# Designing a minibinder against a DksA C4-type domain protein

The target is a DksA C4-type domain-containing protein from Thiohalobacter sp. COW1.

Target sequence: MEREMLSKDEQETWEKRKKEIRTRHPRLFPKPLGFACPPAWAEVLEDTFRQMEEAAERMDLPTDAWPQITDVKEKYGGLRIYYQGCSLSDEAVFDQIIEAAEERIERTCVQCGAPGRVGPGGMWSYCGEHMPETEDKRVL

Starting minibinder: QISPNQRRRFERRILRFLRYLRYDLKHNGGGLDKEEFLELFKDYIKDDDYSDEVREDVVKELEKFLQ

Modelled complex:
Amino acid sequence: MEREMLSKDEQETWEKRKKEIRTRHPRLFPKPLGFACPPAWAEVLEDTFRQMEEAAERMDLPTDAWPQITDVKEKYGGLRIYYQGCSLSDEAVFDQIIEAAEERIERTCVQCGAPGRVGPGGMWSYCGEHMPETEDKRVL
Amino acid sequence: QISPNQRRRFERRILRFLRYLRYDLKHNGGGLDKEEFLELFKDYIKDDDYSDEVREDVVKELEKFLQ
Repeated sequence: MEREMLSKDEQETWEKRKKEIRTRHPRLFPKPLGFACPPAWAEVLEDTFRQMEEAAERMDLPTDAWPQITDVKEKYGGLRIYYQGCSLSDEAVFDQIIEAAEERIERTCVQCGAPGRVGPGGMWSYCGEHMPETEDKRVL
Repeated sequence: QISPNQRRRFERRILRFLRYLRYDLKHNGGGLDKEEFLELFKDYIKDDDYSDEVREDVVKELEKFLQ
């Protein structure tokens, strides 16, 4: 079973939203960066980046010690956020924020972003409205 | 030599991957052979910041479990 692809209009909307997110957090995104993940995860991403920024501010980190996000992507149905630029002790804070985001994604519908649970095939999560009756296409 | 953060991330990766394996066996009759499964796991963790030694140890333990 093929998964629904984003339409041209949906892709343009997602690109605009990614740019807005990056613009809101310029110290986390010193370079242009694509998000290779479903648009349905946008609220989780926005909350996560806000939390990382708030943590960096609370820690009074100089600009050259802020986390610099290097990749935002989906891998096997899970969220992956990678970053650099922090001390090992500071990484403990940002890793916990990212881990919470990864856990939240497992309860987030991949199609609409509403609360959900892991569906057939074990990779994607769905709300009750979008839960498929049969297994998803597996990673091959 | 693995940090506490790397250990937590590794444990989360393993738990999610084992859930995927268990779900696959329950609903698909275990459609992946051992080699395909191990290649998926290696790809699953390749971007994480682990030492090569930790990566190899994890794969070896998973191979033993799958025998």

All structures and binding effects described here come from computation, not from measurement.

## Where the binder meets the target's strands

Trial 1, Arg13→Lys/Tyr44→Lys/Asp48→Glu, is predicted to impair binding. In the starting design, Arg13 on helix 1 forms a salt bridge with the target's Glu102 and lies against its Arg80, despite their like charges. Tyr44 on helix 2 rests on the target's Tyr76, while Asp48, in the following loop, pairs with target Arg80 and hydrogen-bonds to Tyr82. The variant cannot be placed reliably, and no single substitution can be blamed.

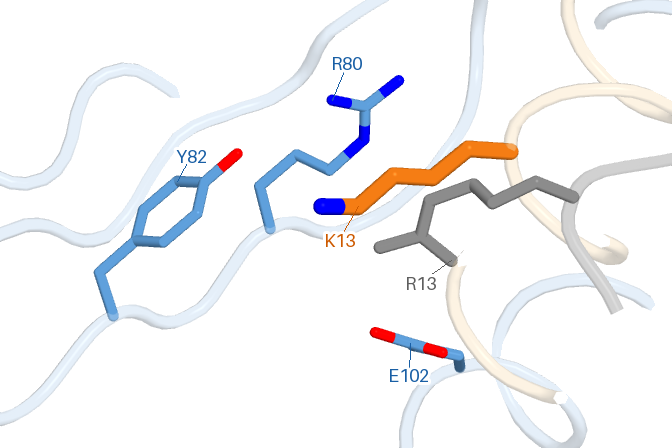
Arg13→Lys near target Arg80, Tyr82 and Glu102, with the old side chain in gray, the new one in orange and target residues in blue. In every panel, a dashed line is a polar contact in that particular model; the description keeps to bonds found in a majority of the models.

With Asp47→Phe in trial 2, computed binding goes down. The loop's aspartate forms salt bridges with the target's Lys73 and Lys75 and leans on its Tyr82. The variant's pose is uncertain, but a neutral ring cannot make those bridges, which suggests that the charge matters.

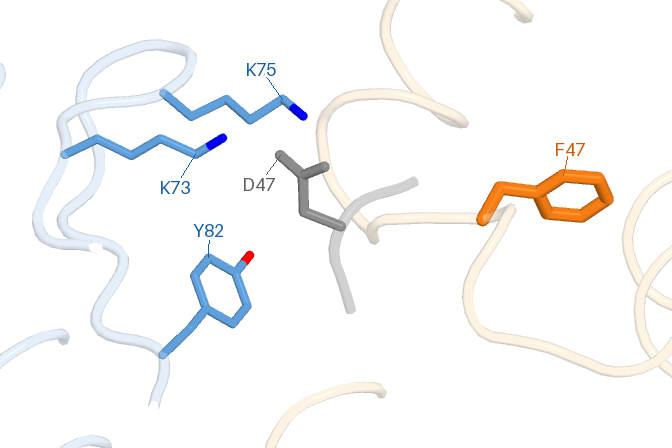
Asp47→Phe laid onto the earlier pose, with target Lys73, Lys75 and Tyr82.

Trial 3, Arg13→Ile/Tyr44→Leu, comes out behind in the prediction. Isoleucine has no charge to offer the target's Glu102, and leucine lacks the ring that lay against its Tyr76. Either loss could matter, and there is no trustworthy pose to distinguish them.

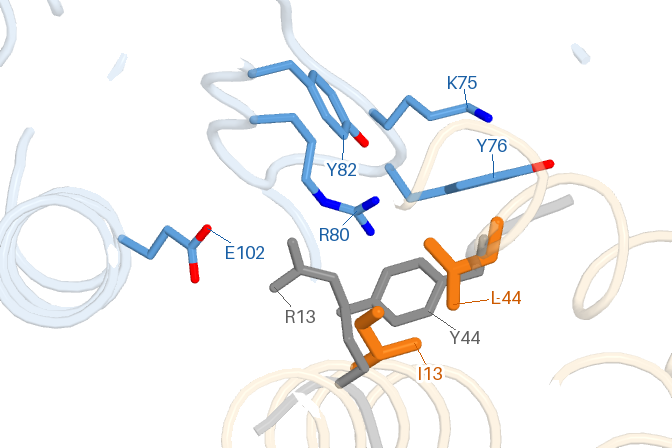
Arg13→Ile/Tyr44→Leu with target Lys75, Tyr76, Arg80, Tyr82 and Glu102.

In trial 4, Glu11→Ala/Lys46→Ser is predicted to improve binding. Position 11 on helix 1 has no lasting contact before or after. Lys46, however, held a positive charge near the target's Lys75, and serine makes a hydrogen bond to that residue instead. Trading repulsion for attraction is a plausible explanation, though the serine is not tested alone. This variant replaces the start as the working design.

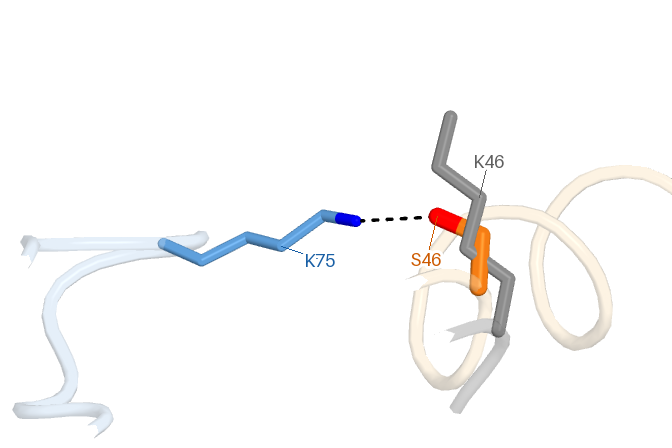
Lys46→Ser beside target Lys75.

## Helix 1 and its neighbors at the interface

Trial 5, Arg19→Lys, is predicted to be tolerated, with no clear gain. Arginine bridges to the target's Glu106 and touches its Val118, whereas lysine only grazes Glu106. Meanwhile, the binder's Asn5 picks up hydrogen bonds to target Glu91 and the Leu88 backbone, which may compensate. The working design keeps Arg19.

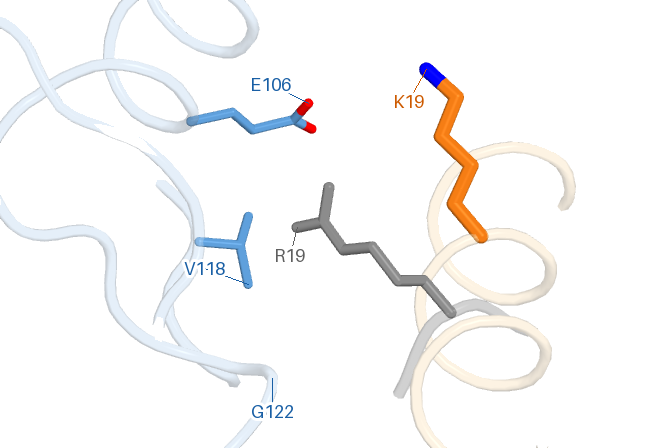
Arg19→Lys with target Glu106, Val118 and Gly122.

Arg12→Asn/Leu40→Trp, in trial 6, is predicted to be harmful. Arg12 reaches Glu99 and Glu102 on an acidic target helix, and Leu40 on helix 2 nestles against target Tyr76 and Leu140. Short, neutral asparagine cannot form salt bridges, and tryptophan may crowd the leucine's spot. Both are guesses, since the variant finds no convincing pose.

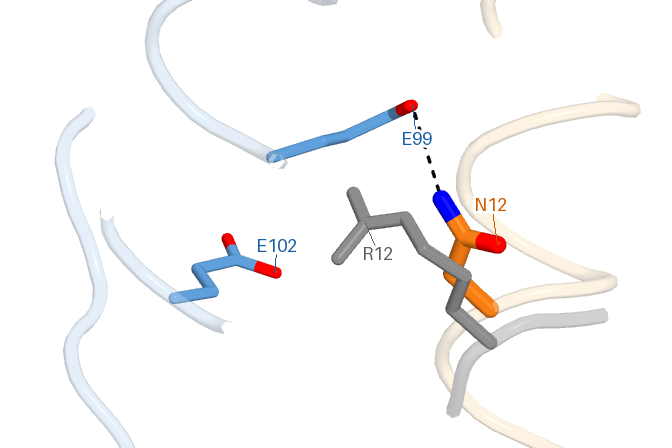
Arg12→Asn with target Glu99 and Glu102.

Computed binding goes down in trial 7, with Asn5→His/Arg13→Trp. Asn5, near the start of helix 1, sits against the target's Ala92 and Asp95. Both replacements bring in rings, and tryptophan gives up Arg13's salt bridge to target Glu102. The pose is again unreliable, so their separate effects are unknown.

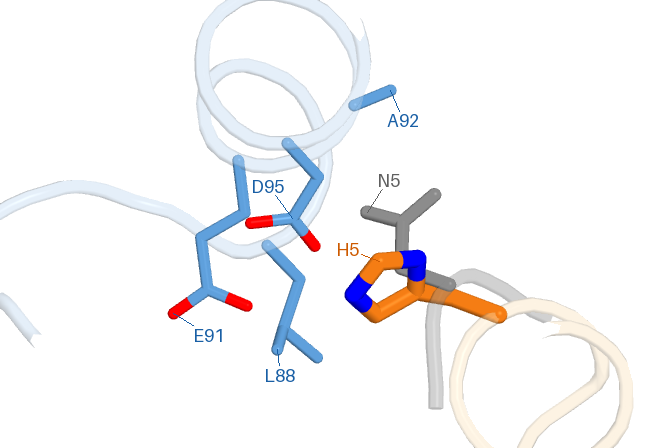
Asn5→His laid onto the earlier pose, with target Leu88, Glu91, Ala92 and Asp95.

Trial 8, Asp48→Pro, is predicted to be damaging. Proline cannot reproduce the aspartate's hydrogen bond to the target's Tyr82, and it restricts the backbone of the binder's loop. Either could explain why the variant has no dependable placement.

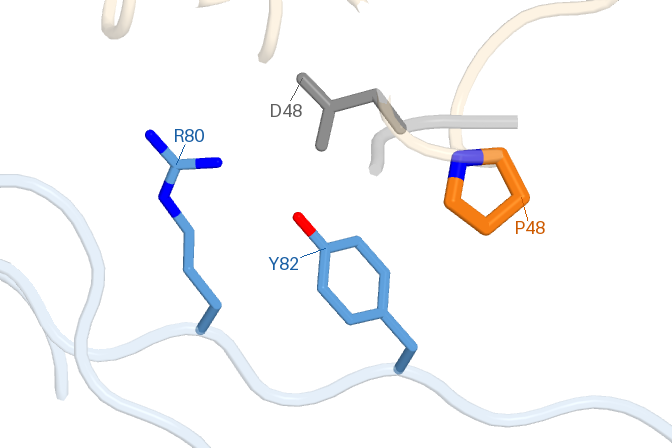
Asp48→Pro laid onto the earlier pose, with target Arg80 and Tyr82.

Asn28→Tyr, in trial 9, leaves computed binding about the same. At the far end of helix 1, asparagine only brushes the target's Lys137, and tyrosine finds no steady partner. The position seems peripheral, and the substitution is not kept.

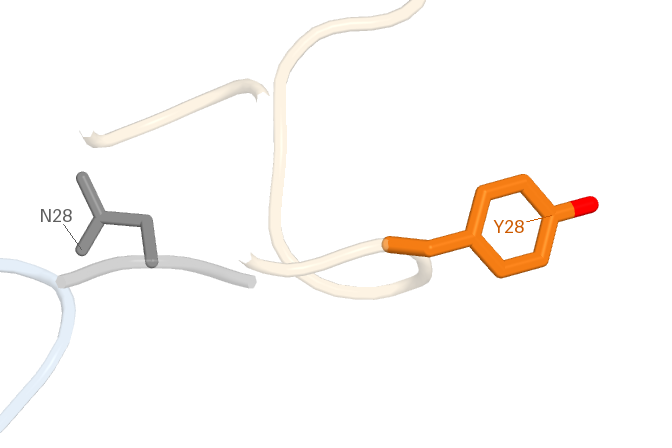
Asn28→Tyr, with the old binder laid onto the new pose and no target residue close enough to draw.

Trial 10, His27→Ala/Asn28→Arg, comes out ahead in the prediction. His27 had only a glancing contact with the target's Pro120, as Asn28 did with Lys137, and neither replacement engages the target consistently. The contacts do not explain the gain, although alanine and arginine generally suit a helix well. Both join the working design.

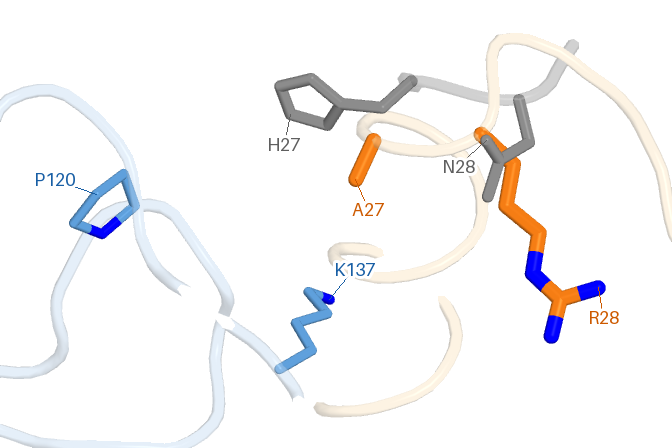
His27→Ala/Asn28→Arg near target Pro120 and Lys137.

## The target's glycine-rich loop

In trial 11, Tyr20→Ile/Tyr23→Ile is predicted to impair binding. On helix 1, position 20 moves from the target's Tyr76 to its Met123 and Leu140. Tyr23 had spread across target Val118, Pro120, Gly121 and Gly122, but isoleucine reaches only Gly121. Glycines leave the backbone exposed, a surface that a flat ring may cover better than a short, branched side chain.

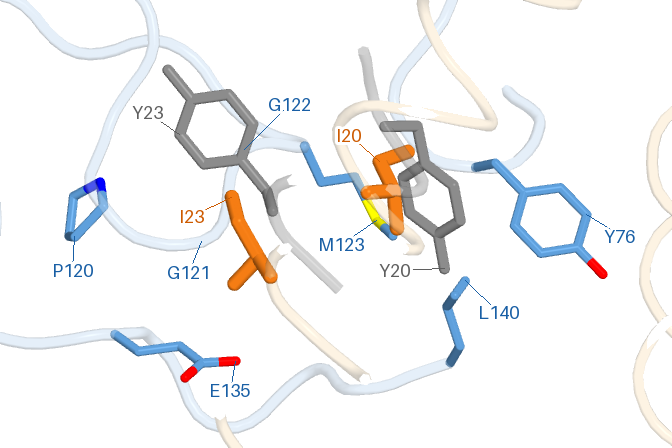
Tyr20→Ile/Tyr23→Ile with target Tyr76, Pro120 through Met123, and Leu140.

Trial 12, Tyr23→Ile/Asp49→Pro, comes out behind in the prediction. Isoleucine keeps the target's Gly121 and Gly122 but loses Val118 and Pro120. In the binder's loop, Pro49 settles against target Tyr82, where aspartate had no regular partner. Suspicion falls on Ile23, which this variant shares with the previous one.

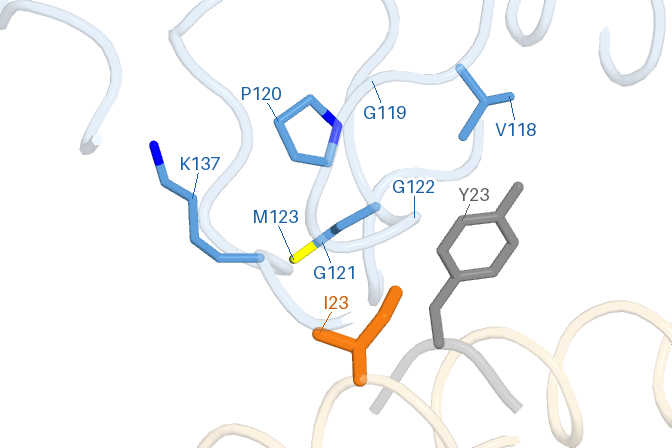
Tyr23→Ile with target Val118 through Met123 and Lys137.

Arg9→Lys/Tyr20→Met, in trial 13, is predicted to be harmless but no improvement. Arg9 on helix 1 bridges to the target's Glu99 and Glu102, and lysine pairs with its Asp95 instead, so the positive charge still finds an acid. Methionine preserves the contact with target Tyr76 and adds Val139, suggesting that position 20 need not be aromatic. Neither is carried forward.

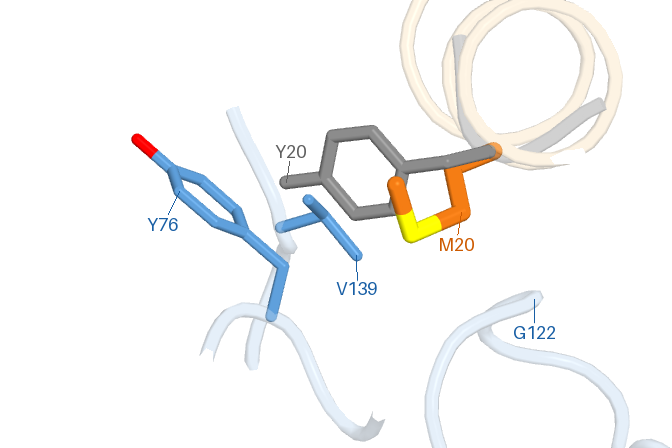
Tyr20→Met with target Tyr76, Gly122 and Val139.

With Tyr20→Met/Tyr23→Ile in trial 14, computed binding goes down. Methionine now lies against the target's Met123 and Leu140 instead of Tyr76, and Ile23 touches only Gly122. Since Met20 was tolerated in a variant that kept Tyr23, the shrunken contact at position 23 is the likelier cause.

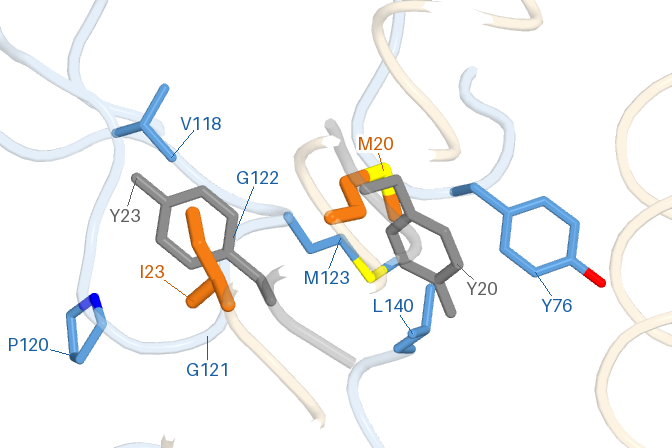
Tyr20→Met/Tyr23→Ile with target Tyr76, Val118, Pro120 through Met123, and Leu140.

Trial 15, Tyr20→Ile/Asp49→Pro/Phe65→Lys, is predicted to be advantageous. Ile20 exchanges the target's Tyr76 for the hydrophobic Met123 and Leu140, and Pro49 again meets target Tyr82. Position 65 on helix 3 has no steady contact in either form. Elsewhere, the binder's Arg9 gains a salt bridge to target Asp95, and Arg19 a hydrogen bond to the Gly122 backbone.

The credit cannot be divided, and all three substitutions enter the working design. Ile20 and Pro49 each fared worse in company with Ile23, which strengthens the inference that losing Tyr23 was the problem.

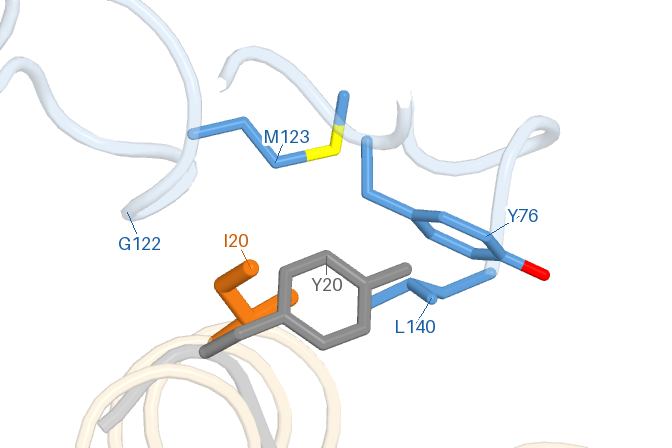
Tyr20→Ile with target Tyr76, Gly122, Met123 and Leu140.

## Around the target's Arg80 and Tyr82

Ser46→Ala/Asp48→Gly, in trial 16, is predicted to impair binding severely. Serine's hydrogen bond to the target's Lys75 and aspartate's to its Tyr82 both give way to faint contact. Glycine may also loosen the binder's loop. Arg13 of the binder now hydrogen-bonds to Tyr82, but that apparently cannot make up the loss. The working design stays as it is.

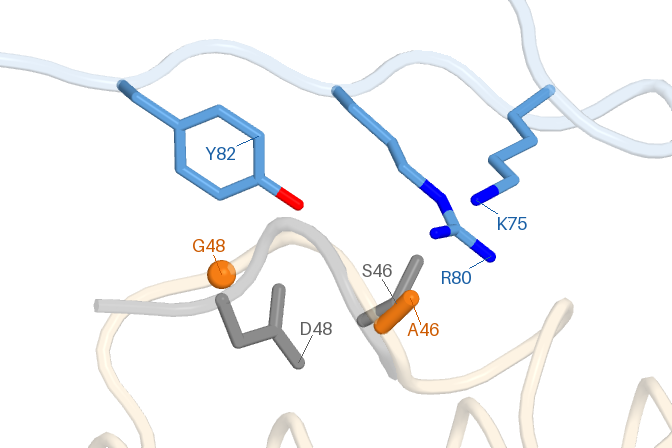
Ser46→Ala/Asp48→Gly with target Lys75, Arg80 and Tyr82.

Trial 17, Phe10→Tyr, is predicted to be helpful. Neither ring on helix 1 makes lasting contact with the target, and the binder's Arg9 actually loses its salt bridge to target Asp95. The added hydroxyl may act within the binder, but the contacts offer no explanation. Tyr10 becomes part of the working design.

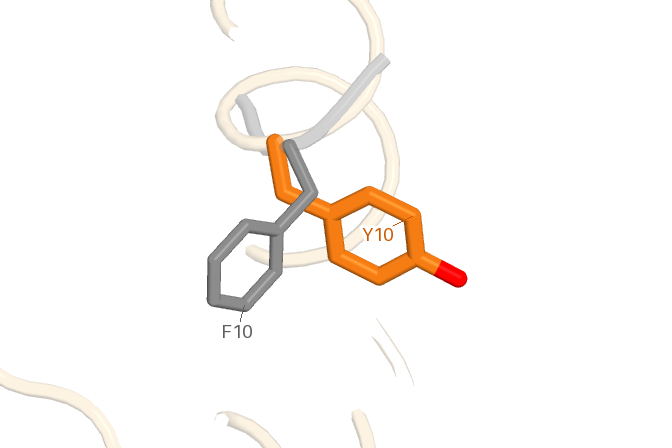
Phe10→Tyr, with no target residue close enough to draw.

With Arg13→Leu/Ala27→Tyr in trial 18, computed binding goes down sharply. Leucine loses the salt bridge to the target's Glu102 and scarcely reaches its Arg80. The binder's Arg9 also loses target Asp95 and Glu99 and ends up near the like-charged Arg80. Tyr27 lies against target Arg138, where alanine only skimmed Lys137. Disrupted charge pairing seems the likelier cause, though the substitutions are not separated, and neither is kept.

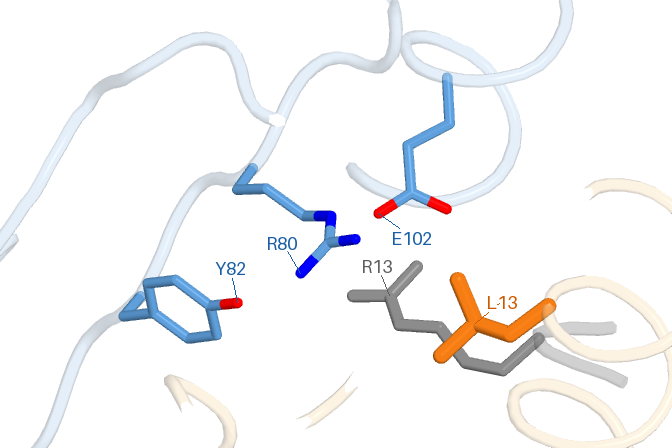
Arg13→Leu with target Arg80, Tyr82 and Glu102.

## What this target wants from a binder

The best design is the one from trial 17, carrying Phe10→Tyr/Glu11→Ala/Tyr20→Ile/His27→Ala/Asn28→Arg/Lys46→Ser/Asp49→Pro/Phe65→Lys. It comes out far ahead of the start in the prediction, and its interface is modelled with confidence.

Final sequence: QISPNQRRRYARRILRFLRILRYDLKARGGGLDKEEFLELFKDYISDDPYSDEVREDVVKELEKKLQ

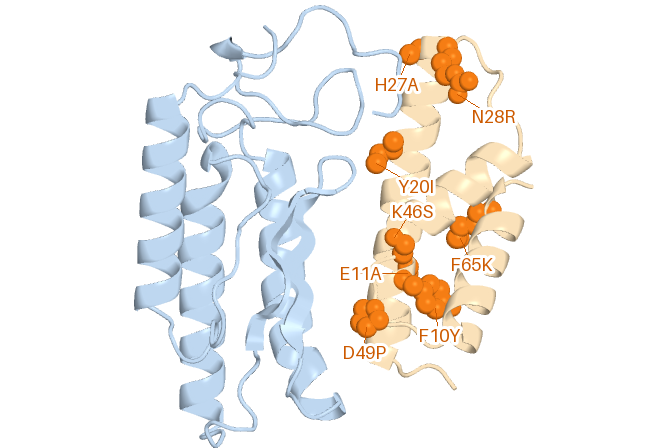
The whole final complex, with the target in pale blue, the binder in pale orange and side chains that differ from the start as orange spheres.

The predictions favor long, positively charged side chains along helix 1. Binder arginines 8, 9, 12, 13, 16 and 19 face the target's acidic stretch of Glu99, Glu102, Glu103 and Glu106, with Arg16 also hydrogen-bonding to target backbone. Lysine appears tolerable at 9 and 19. Every variant that replaced Arg13 fell behind, even with lysine, though each carried other substitutions too.

Farther along that helix, they favor tyrosine at 23 to cover the target's Pro120, Gly121 and Gly122. Position 20 is more permissive, accepting tyrosine, methionine or isoleucine. On helix 2, Asp43 and Tyr44 hold the target's Tyr76 and are best left in place on this evidence.

In the following loop, the predictions favor small polar and acidic residues: serine at 46 for the target's Lys75, aspartate at 47 for Lys73 and Lys75, and aspartate at 48 for Arg80 and Tyr82. Proline fits at 49, beside Tyr82, but not at 48.

They argue against stripping this loop of its acids and hydrogen bonds, putting isoleucine at 23 or replacing Arg13, and probably against a positive charge at 46. Positions with little target contact still deserve a look, since substitutions at 10 and at 27 and 28 together raised computed binding.